Client: The target is the Tfp pilus assembly protein PilF: MPKPGTEGSSVHRKLPKVKRVQTDDERVDEDLKVAKFYMRDDNLPGAYLRAQDAVKTQPDYSAAHYALAEIAQKMKKKDEAIAEFQTYLKLDPDGERAKEAHKALDQLK

My starting nanobody, numbered sequentially along its chain, is: QVQLQESGGGSVQAGGSLRLSCVASGSVSGIIFMDWYRQAPGKQRELVAGISSSGVTLYGDFVKGRFTISRDNAKNTVYLQMDSLKPEDTAVYYCAADQRLGRGTSSDYWGHGTQVTVSS

In silico complex, binder last:
């Protein structure tokens, strides 16, 4: 489905414009930025959908799993949050958020 | 290394308009979002607007349709059109960008800021 946003950024409309194909890196980085924004706005369902898309798009990108874990935790989705924090640590045991992930897991278990 | 340079600030009366510009230079590959933040004296810095390389936009709640962010990817430039300005919009406006650093988070880059002053 087309994403909301400013006009002119939608894919393949009636106008004969060539739009650069969005890479997976770009899609995931966009998802995570939007998810963070939605979190600050207390739009947890919107943040969750974006983080899920990020994980689906790049399942080996540790930052996507951390984002989903954090959102799931805030939504009280305990089992999902645990699984996603564990996946983050498996992918990136020395990552920038490793201490936070361990702390969150201690609190959730 | 990314350098961000803002321009277009100034003084206007309430109800007026300004257009801010920010040019990114240096190692600009991997910048997906470019943002505008603002900070008034004694207040925390707050997001005004952001725009992705694909054109997805984000706006702070206080904007309420008065500002429009746009981006020229060929020039690595982001613009903020500010209309219906209010004295409450008086602040230093900063350009910011996030750049992916592989598996971690992005590196944050900030411009020097440009003053916007709106008199009643």
């Amino acid at each position: 489905m087309p994403k909301p946003g400013t006009e002119g950024s939608s894919v393949h409309r009636k106008l004969p414009k060539v739009k650069r194909v969005q890479t997976d890196d770009e899609r995931v980085d966009e998802d995570l930025k939007v998810a963070k924004f939605y979190m600050r706005d207390d739009n947890l369902p919107g943040a969750y959908l974006r983080a899920q898309d990020a994980v689906k798009t790049q399942p080996d990108y540790s930052a996507a799993h951390y984002a989903l874990a954090e959102i799931a935790q805030k939504m009280k989705k305990k089992d999902e949050a645990i699984a996603e924090f564990q996946t983050y640590l498996k992918l990136d045991p020395d990552g920038e958020r490793a201490k936070e992930a361990h702390k969150a897991l201690d609190q959730l278990k | 290394q990314v350098q961000l340079q803002e321009s277009g600030g100034g003084s206007v009366q309430a109800g007026g308009s300004l257009r801010l510009s920010c040019v990114a230079s240096g190692s600009v590959s991997g910048i997906i979002f470019m943002d505008w933040y603002r900070q008034a004296p004694g207040k925390q810095r707050e997001l005004v607007a952001g725009i992705s390389s694909s054109g997805v936009t984000l706006y702070g709640d206080f904007v309420k349709g008065r500002f429009t962010i746009s981006r020229d990817n060929a020039k690595n430039t982001v613009y903020l059109q500010m209309d219906s300005l209010k004295p409450e919009d008086t602040a230093v406006y900063y350009c910011a960008a996030d750049q992916r650093l592989g598996r971690g988070t992005s590196s944050d880059y900030w411009g020097h800021g440009t003053q916007v002053t709106v008199s009643s």

Consultant: Every structure and binding effect discussed here is a computer prediction, not a measurement.

Client: Is the design with tryptophan in place of Ser54 a stronger binder than the starting nanobody?

Consultant: Yes, predicted stronger. This CDR2 serine hydrogen-bonds to the target's Glu30, whereas tryptophan lies against Glu26, probably burying more surface. The binder shifts: its Ile32 and Ser52 lose contacts, and its Arg103 gains a salt bridge to the target's Asp60. This becomes the current lead.

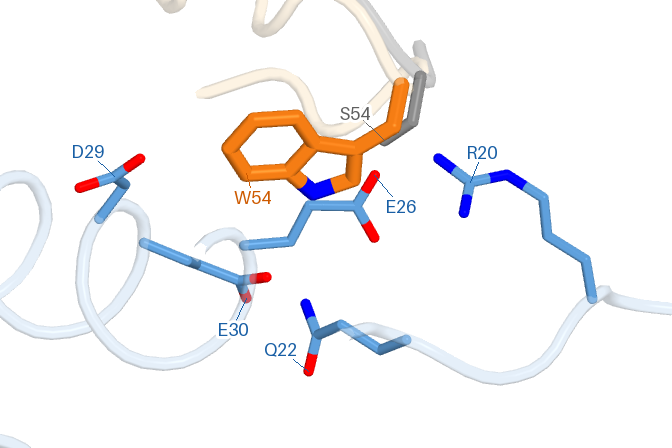
Tryptophan in place of Ser54 near Glu26 and Glu30, with the old side chain gray, the new one orange and target residues blue. These views use one predicted model apiece and draw its polar contacts as dashes; only those that persist from model to model count as bonds in the text.

Client: How would you describe the impact of leucine in place of Asp35, proline in place of Leu58 and asparagine in place of Asp98?

Consultant: Strongly negative, most likely. Both aspartates form salt bridges with the target's Lys33, and Leu58 rests against Lys33 and Val34. No reliable pose emerges. Lost charge pairing or a proline-distorted strand could be responsible.

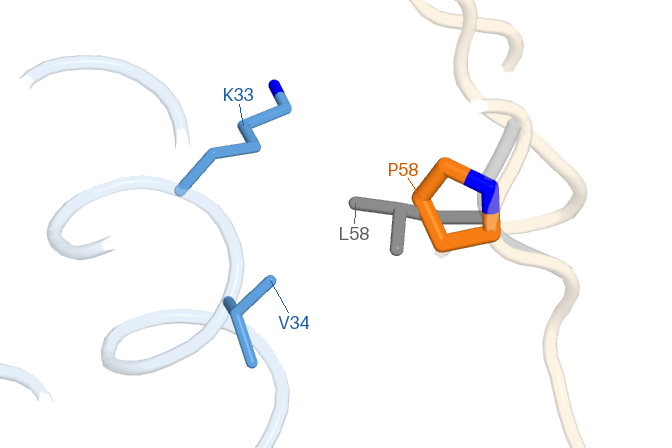
Proline in place of Leu58, overlaid beside the target's Lys33 and Val34.

Client: Characterise the binding outcome of asparagine in place of Arg100.

Consultant: Severely impaired predicted binding, with no dependable pose. This CDR3 arginine pairs with the target's Asp25 and Asp29, hydrogen-bonds to Gln58 and leans on Tyr61. Asparagine presumably lacks the necessary reach and charge.

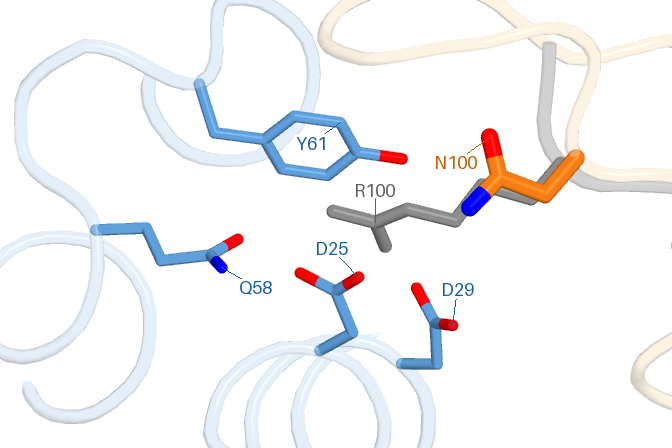
Asparagine in place of Arg100, overlaid near the target's Asp25, Asp29, Gln58 and Tyr61.

Client: With lysine in place of Trp54, tyrosine in place of Val56 and valine in place of Tyr59, does the binder become less sticky?

Consultant: Yes, much less sticky in the prediction, and its placement is uncertain. In the current lead, Trp54 meets the target's Glu26 and Val56 its Glu30, while Tyr59 has no consistent partner. Disturbed CDR2 packing is plausible, but no mutation can be singled out.

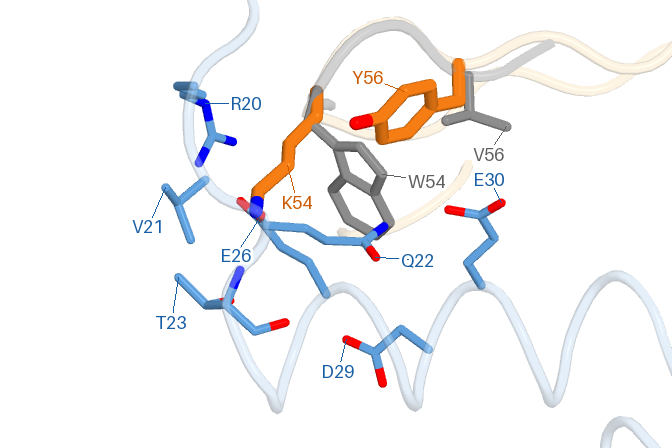
Lysine in place of Trp54 and tyrosine in place of Val56, overlaid near the target's Glu26 and Glu30.

Client: Tell me plainly whether tyrosine in place of Phe33 helps or harms.

Consultant: It harms predicted binding. This CDR1 ring sits against the target's Lys33, and the variant has no trustworthy pose. Perhaps the added hydroxyl is hard to accommodate.

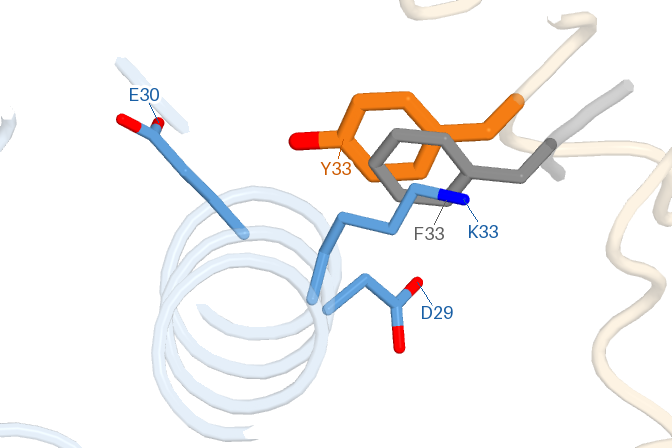
Tyrosine in place of Phe33, near the target's Asp29, Glu30 and Lys33.

Client: With arginine in place of Trp54, tyrosine in place of Gly104 and serine in place of Thr105, is binding tighter or looser than the current lead's?

Consultant: Looser, the model suggests, with no clear pose. Trp54's packing on the target's Glu26 is given up. In CDR3, Gly104 grazes the target's Tyr61, Ser62 and Ala63, and Thr105 its Tyr61 and Glu96. Losing the tryptophan or crowding CDR3 might explain it.

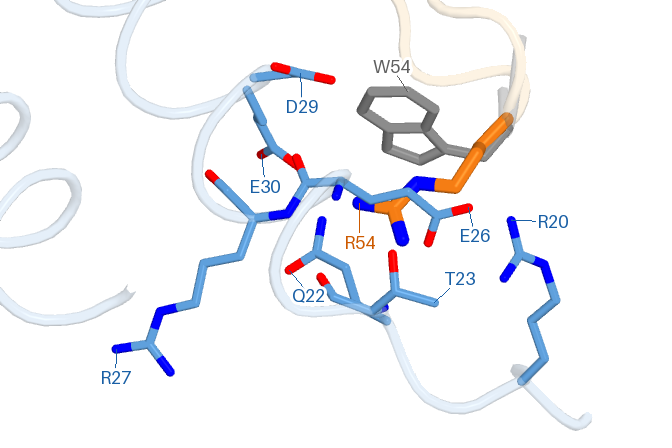
Arginine in place of Trp54, overlaid near the target's Glu26, Asp29 and Glu30.

Client: Is the design with proline in place of Ser107 a stronger binder?

Consultant: No, predicted far weaker, without a settled pose. Ser107 hydrogen-bonds to the target's Glu96. Proline cannot donate that bond and restricts the backbone, which may distort CDR3.

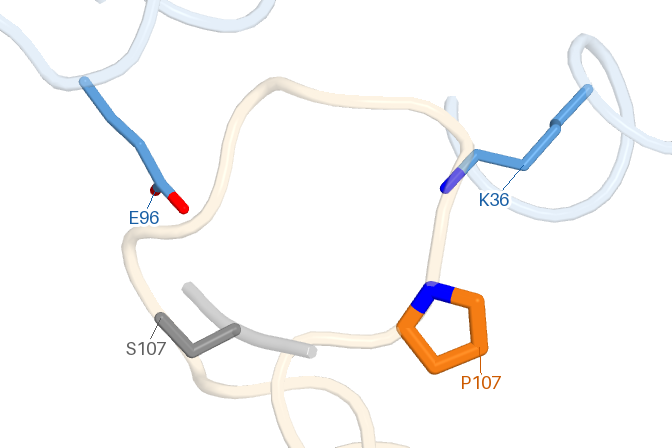
Proline in place of Ser107, overlaid near the target's Lys36 and Glu96.

Client: What is the impact of leucine in place of Arg103?

Consultant: Negative, most likely, and the pose is unresolved. Arg103 forms a salt bridge with the target's Asp60, and a greasy, uncharged leucine probably suits those polar surroundings poorly.

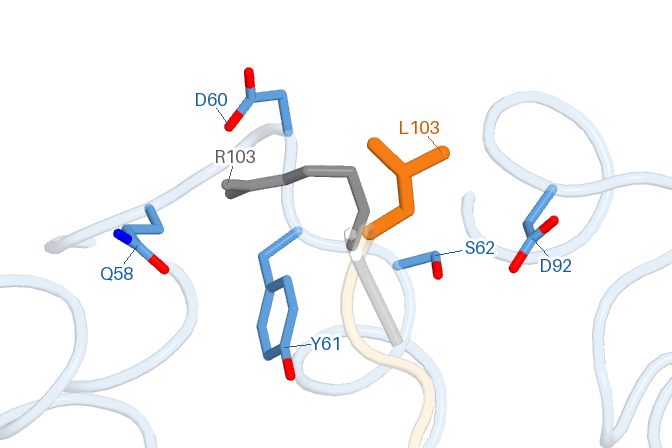
Leucine in place of Arg103, overlaid near the target's Asp60 and Tyr61.

Client: Characterise the outcome of serine in place of Thr105 alone.

Consultant: Improved predicted binding. Threonine brushes the target's Tyr61 and Glu96, serine its Tyr61 and Asp92, which explains little. The binder also shifts, restoring Ile32 against the target's Glu26 and Ser52's hydrogen bond to Glu30. Arg103 loses its salt bridge, so that pairing appears dispensable. This becomes the current lead, and suggests the earlier combination containing this serine suffered from its other mutations.

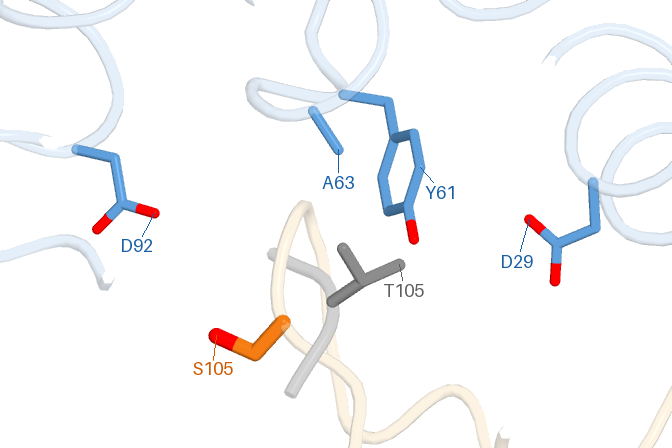
Serine in place of Thr105, near the target's Tyr61 and Asp92.

Client: With histidine in place of Phe33, glycine in place of Tyr59 and tyrosine in place of Arg100, does the binder become less sticky?

Consultant: Yes, far less, as modelled, with no credible pose. Phe33 packs against the target's Glu30 and Lys33, Tyr59's backbone bonds to its Ser10, and Arg100 pairs with its Asp25 and Asp29. Any of these mutations could contribute.

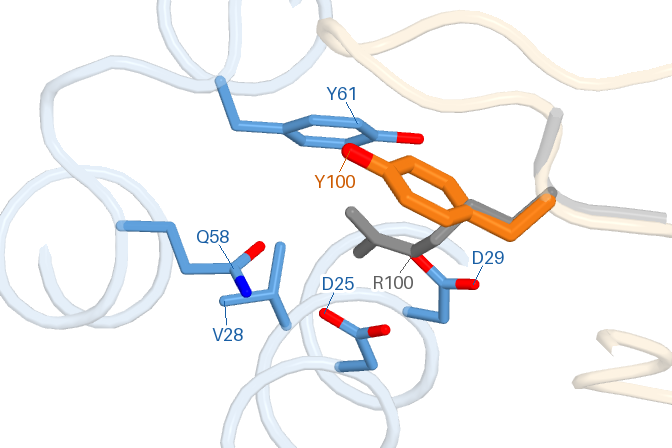
Tyrosine in place of Arg100, from the combined design, overlaid near the target's Asp25 and Asp29.

Client: Does tyrosine in place of Arg100 help or harm by itself?

Consultant: It harms predicted binding greatly, again leaving no reliable pose, so it could account for the previous result. Tyrosine is large and can hydrogen-bond, but offers the target's aspartates no positive charge. Bulk apparently cannot substitute.

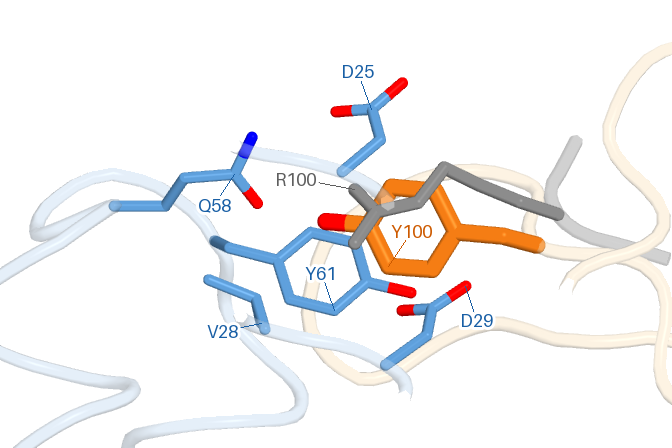
Tyrosine in place of Arg100, overlaid near the target's Asp25, Asp29, Gln58 and Tyr61.

Client: With leucine in place of Phe33, lysine in place of Tyr59 and arginine in place of Gly104, is binding tighter or looser?

Consultant: Much looser, by prediction, and the binder cannot be placed with confidence. Phe33's ring leaves the target's Glu30 and Lys33, a long charged side chain arrives where Gly104 skims its Ser62, and Tyr59's backbone bond to its Ser10 may be disturbed. Their effects cannot be separated.

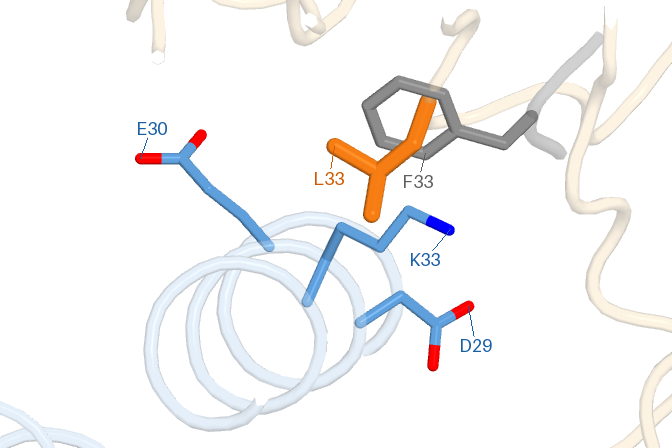
Leucine in place of Phe33, near the target's Asp29, Glu30 and Lys33.

Client: Is the design with serine in place of Asp35, lysine in place of Ser52 and asparagine in place of Arg100 stronger?

Consultant: No, it is expected to be far weaker, with no convincing pose. The original residues engage the target's Lys33, Glu30 and Asp25–Asp29 patch, respectively. This asparagine was already very damaging alone, so we learn little about the other mutations.

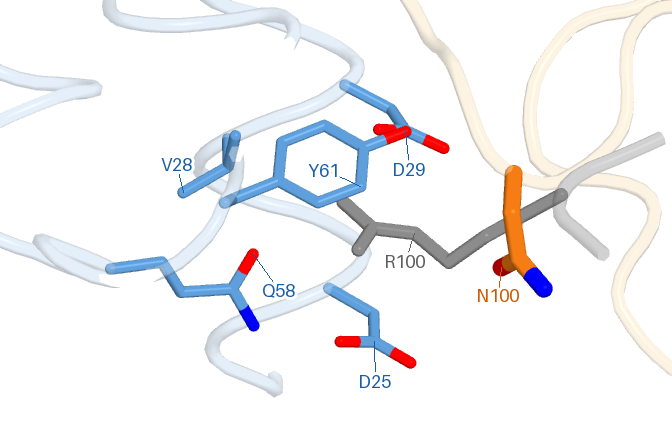
Asparagine in place of Arg100, from the combined design, overlaid near the target's Asp25 and Asp29.

Client: How would you describe the impact of leucine in place of Val56, valine in place of Gly104 and alanine in place of Ser107?

Consultant: Positive, most likely. Where glycine made only glancing contact, Val104 hydrogen-bonds through its backbone to the target's Ser62 and packs against Leu91. Leu56 keeps the contact with the target's Glu30 but loses Arg13. Ser107 had by now no steady partner, and alanine just grazes the target's Glu96.

The pose shifts, giving Ser105 a hydrogen bond to the target's Asp92 while costing Ser52 its bond to Glu30. Better CDR3 seating is a plausible cause, though the credit belongs to the set, which becomes the current lead.

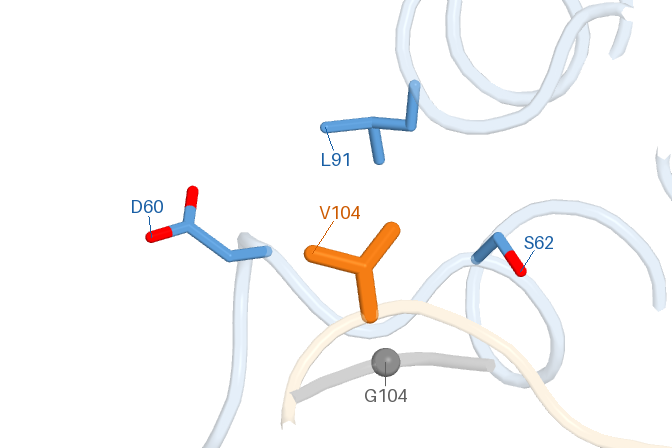
Valine in place of Gly104, near the target's Asp60, Ser62 and Leu91.

Client: Characterise the outcome of lysine in place of Ile32.

Consultant: Greatly impaired predicted binding. Ile32 rests against the target's Asp29, and lysine keeps that contact while adding a salt bridge. But the binder moves: despite new contacts elsewhere, Arg100 loses the target's Asp25, and Trp54 its Arg20. The new charge pair seems to come at the expense of a more valuable one.

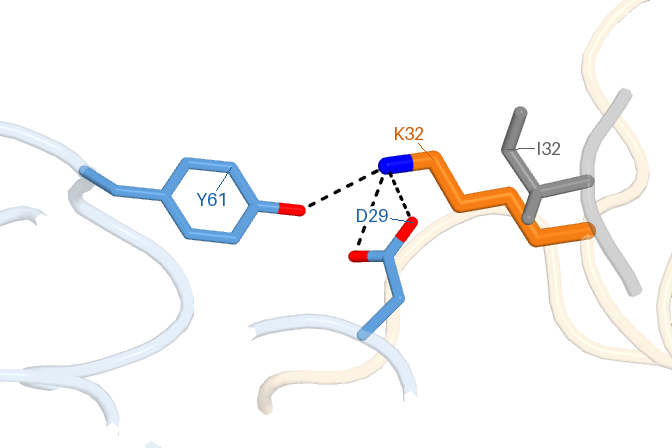
Lysine in place of Ile32, near the target's Asp29 and Tyr61.

Client: With phenylalanine in place of Leu56, valine in place of Tyr59 and threonine in place of Val104, does the binder become less sticky?

Consultant: No, it is predicted to become stickier. Phe56 retains the target's Glu30 and also reaches Val34, a hydrophobic partner suited to its ring. Thr104 keeps the backbone bonds to the target's Ser62 and trades Leu91 for Asp60. Val59, like tyrosine, hardly contacts the target's Phe37. Trp54 also gains packing and a hydrogen bond with the target's Glu30. Fuller CDR2 packing may explain the gain, though no mutation is isolated. All three are kept.

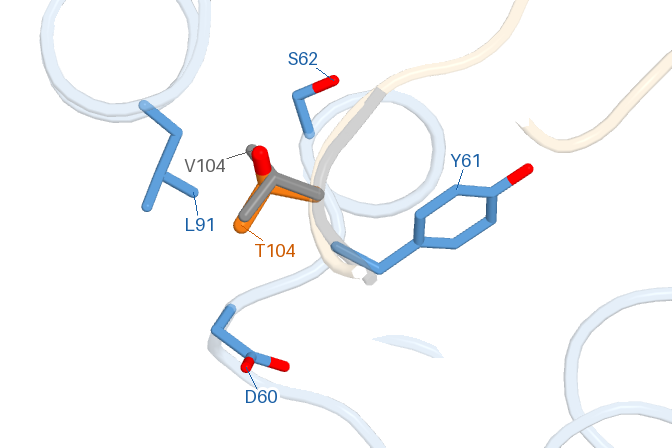
Threonine in place of Val104, near the target's Asp60, Tyr61, Ser62 and Leu91.

Client: Which design is best overall?

Consultant: That last one, carrying Trp54, Phe56, Val59, Thr104, Ser105 and Ala107. It has a confidently modelled interface and far better predicted binding than the start. Its sequence is: QVQLQESGGGSVQAGGSLRLSCVASGSVSGIIFMDWYRQAPGKQRELVAGISSWGFTLVGDFVKGRFTISRDNAKNTVYLQMDSLKPEDTAVYYCAADQRLGRTSSADYWGHGTQVTVSS

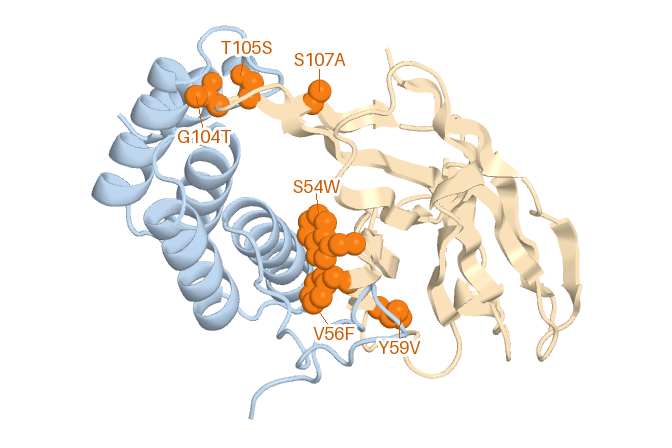
The whole final complex, with the target pale blue, the binder pale orange and side chains that differ from the start as orange spheres.

Client: What does this target want from a binder?

Consultant: The predictions favor matched charges surrounded by close packing. The clearest requirement is the binder's Arg100, facing the target's Asp25 and Asp29. The binder's Asp35 and Asp98 pair with the target's Lys33, though neither was changed alone.

Along the target's helix from Glu26 to Phe37, they favor hydrophobic and aromatic binder residues: Ile32, Phe33, Trp54, Phe56 and Leu58. In CDR3, they favor compact residues at 104 and 105, bonding to the target's Ser62 and Asp92.

Avoid replacing the binder's Arg100, or putting tyrosine at 33, leucine at 103 or proline at 107. Be wary of adding positive charge just because the target has acidic patches: lysine at 32 gains a salt bridge and still makes predicted binding much worse.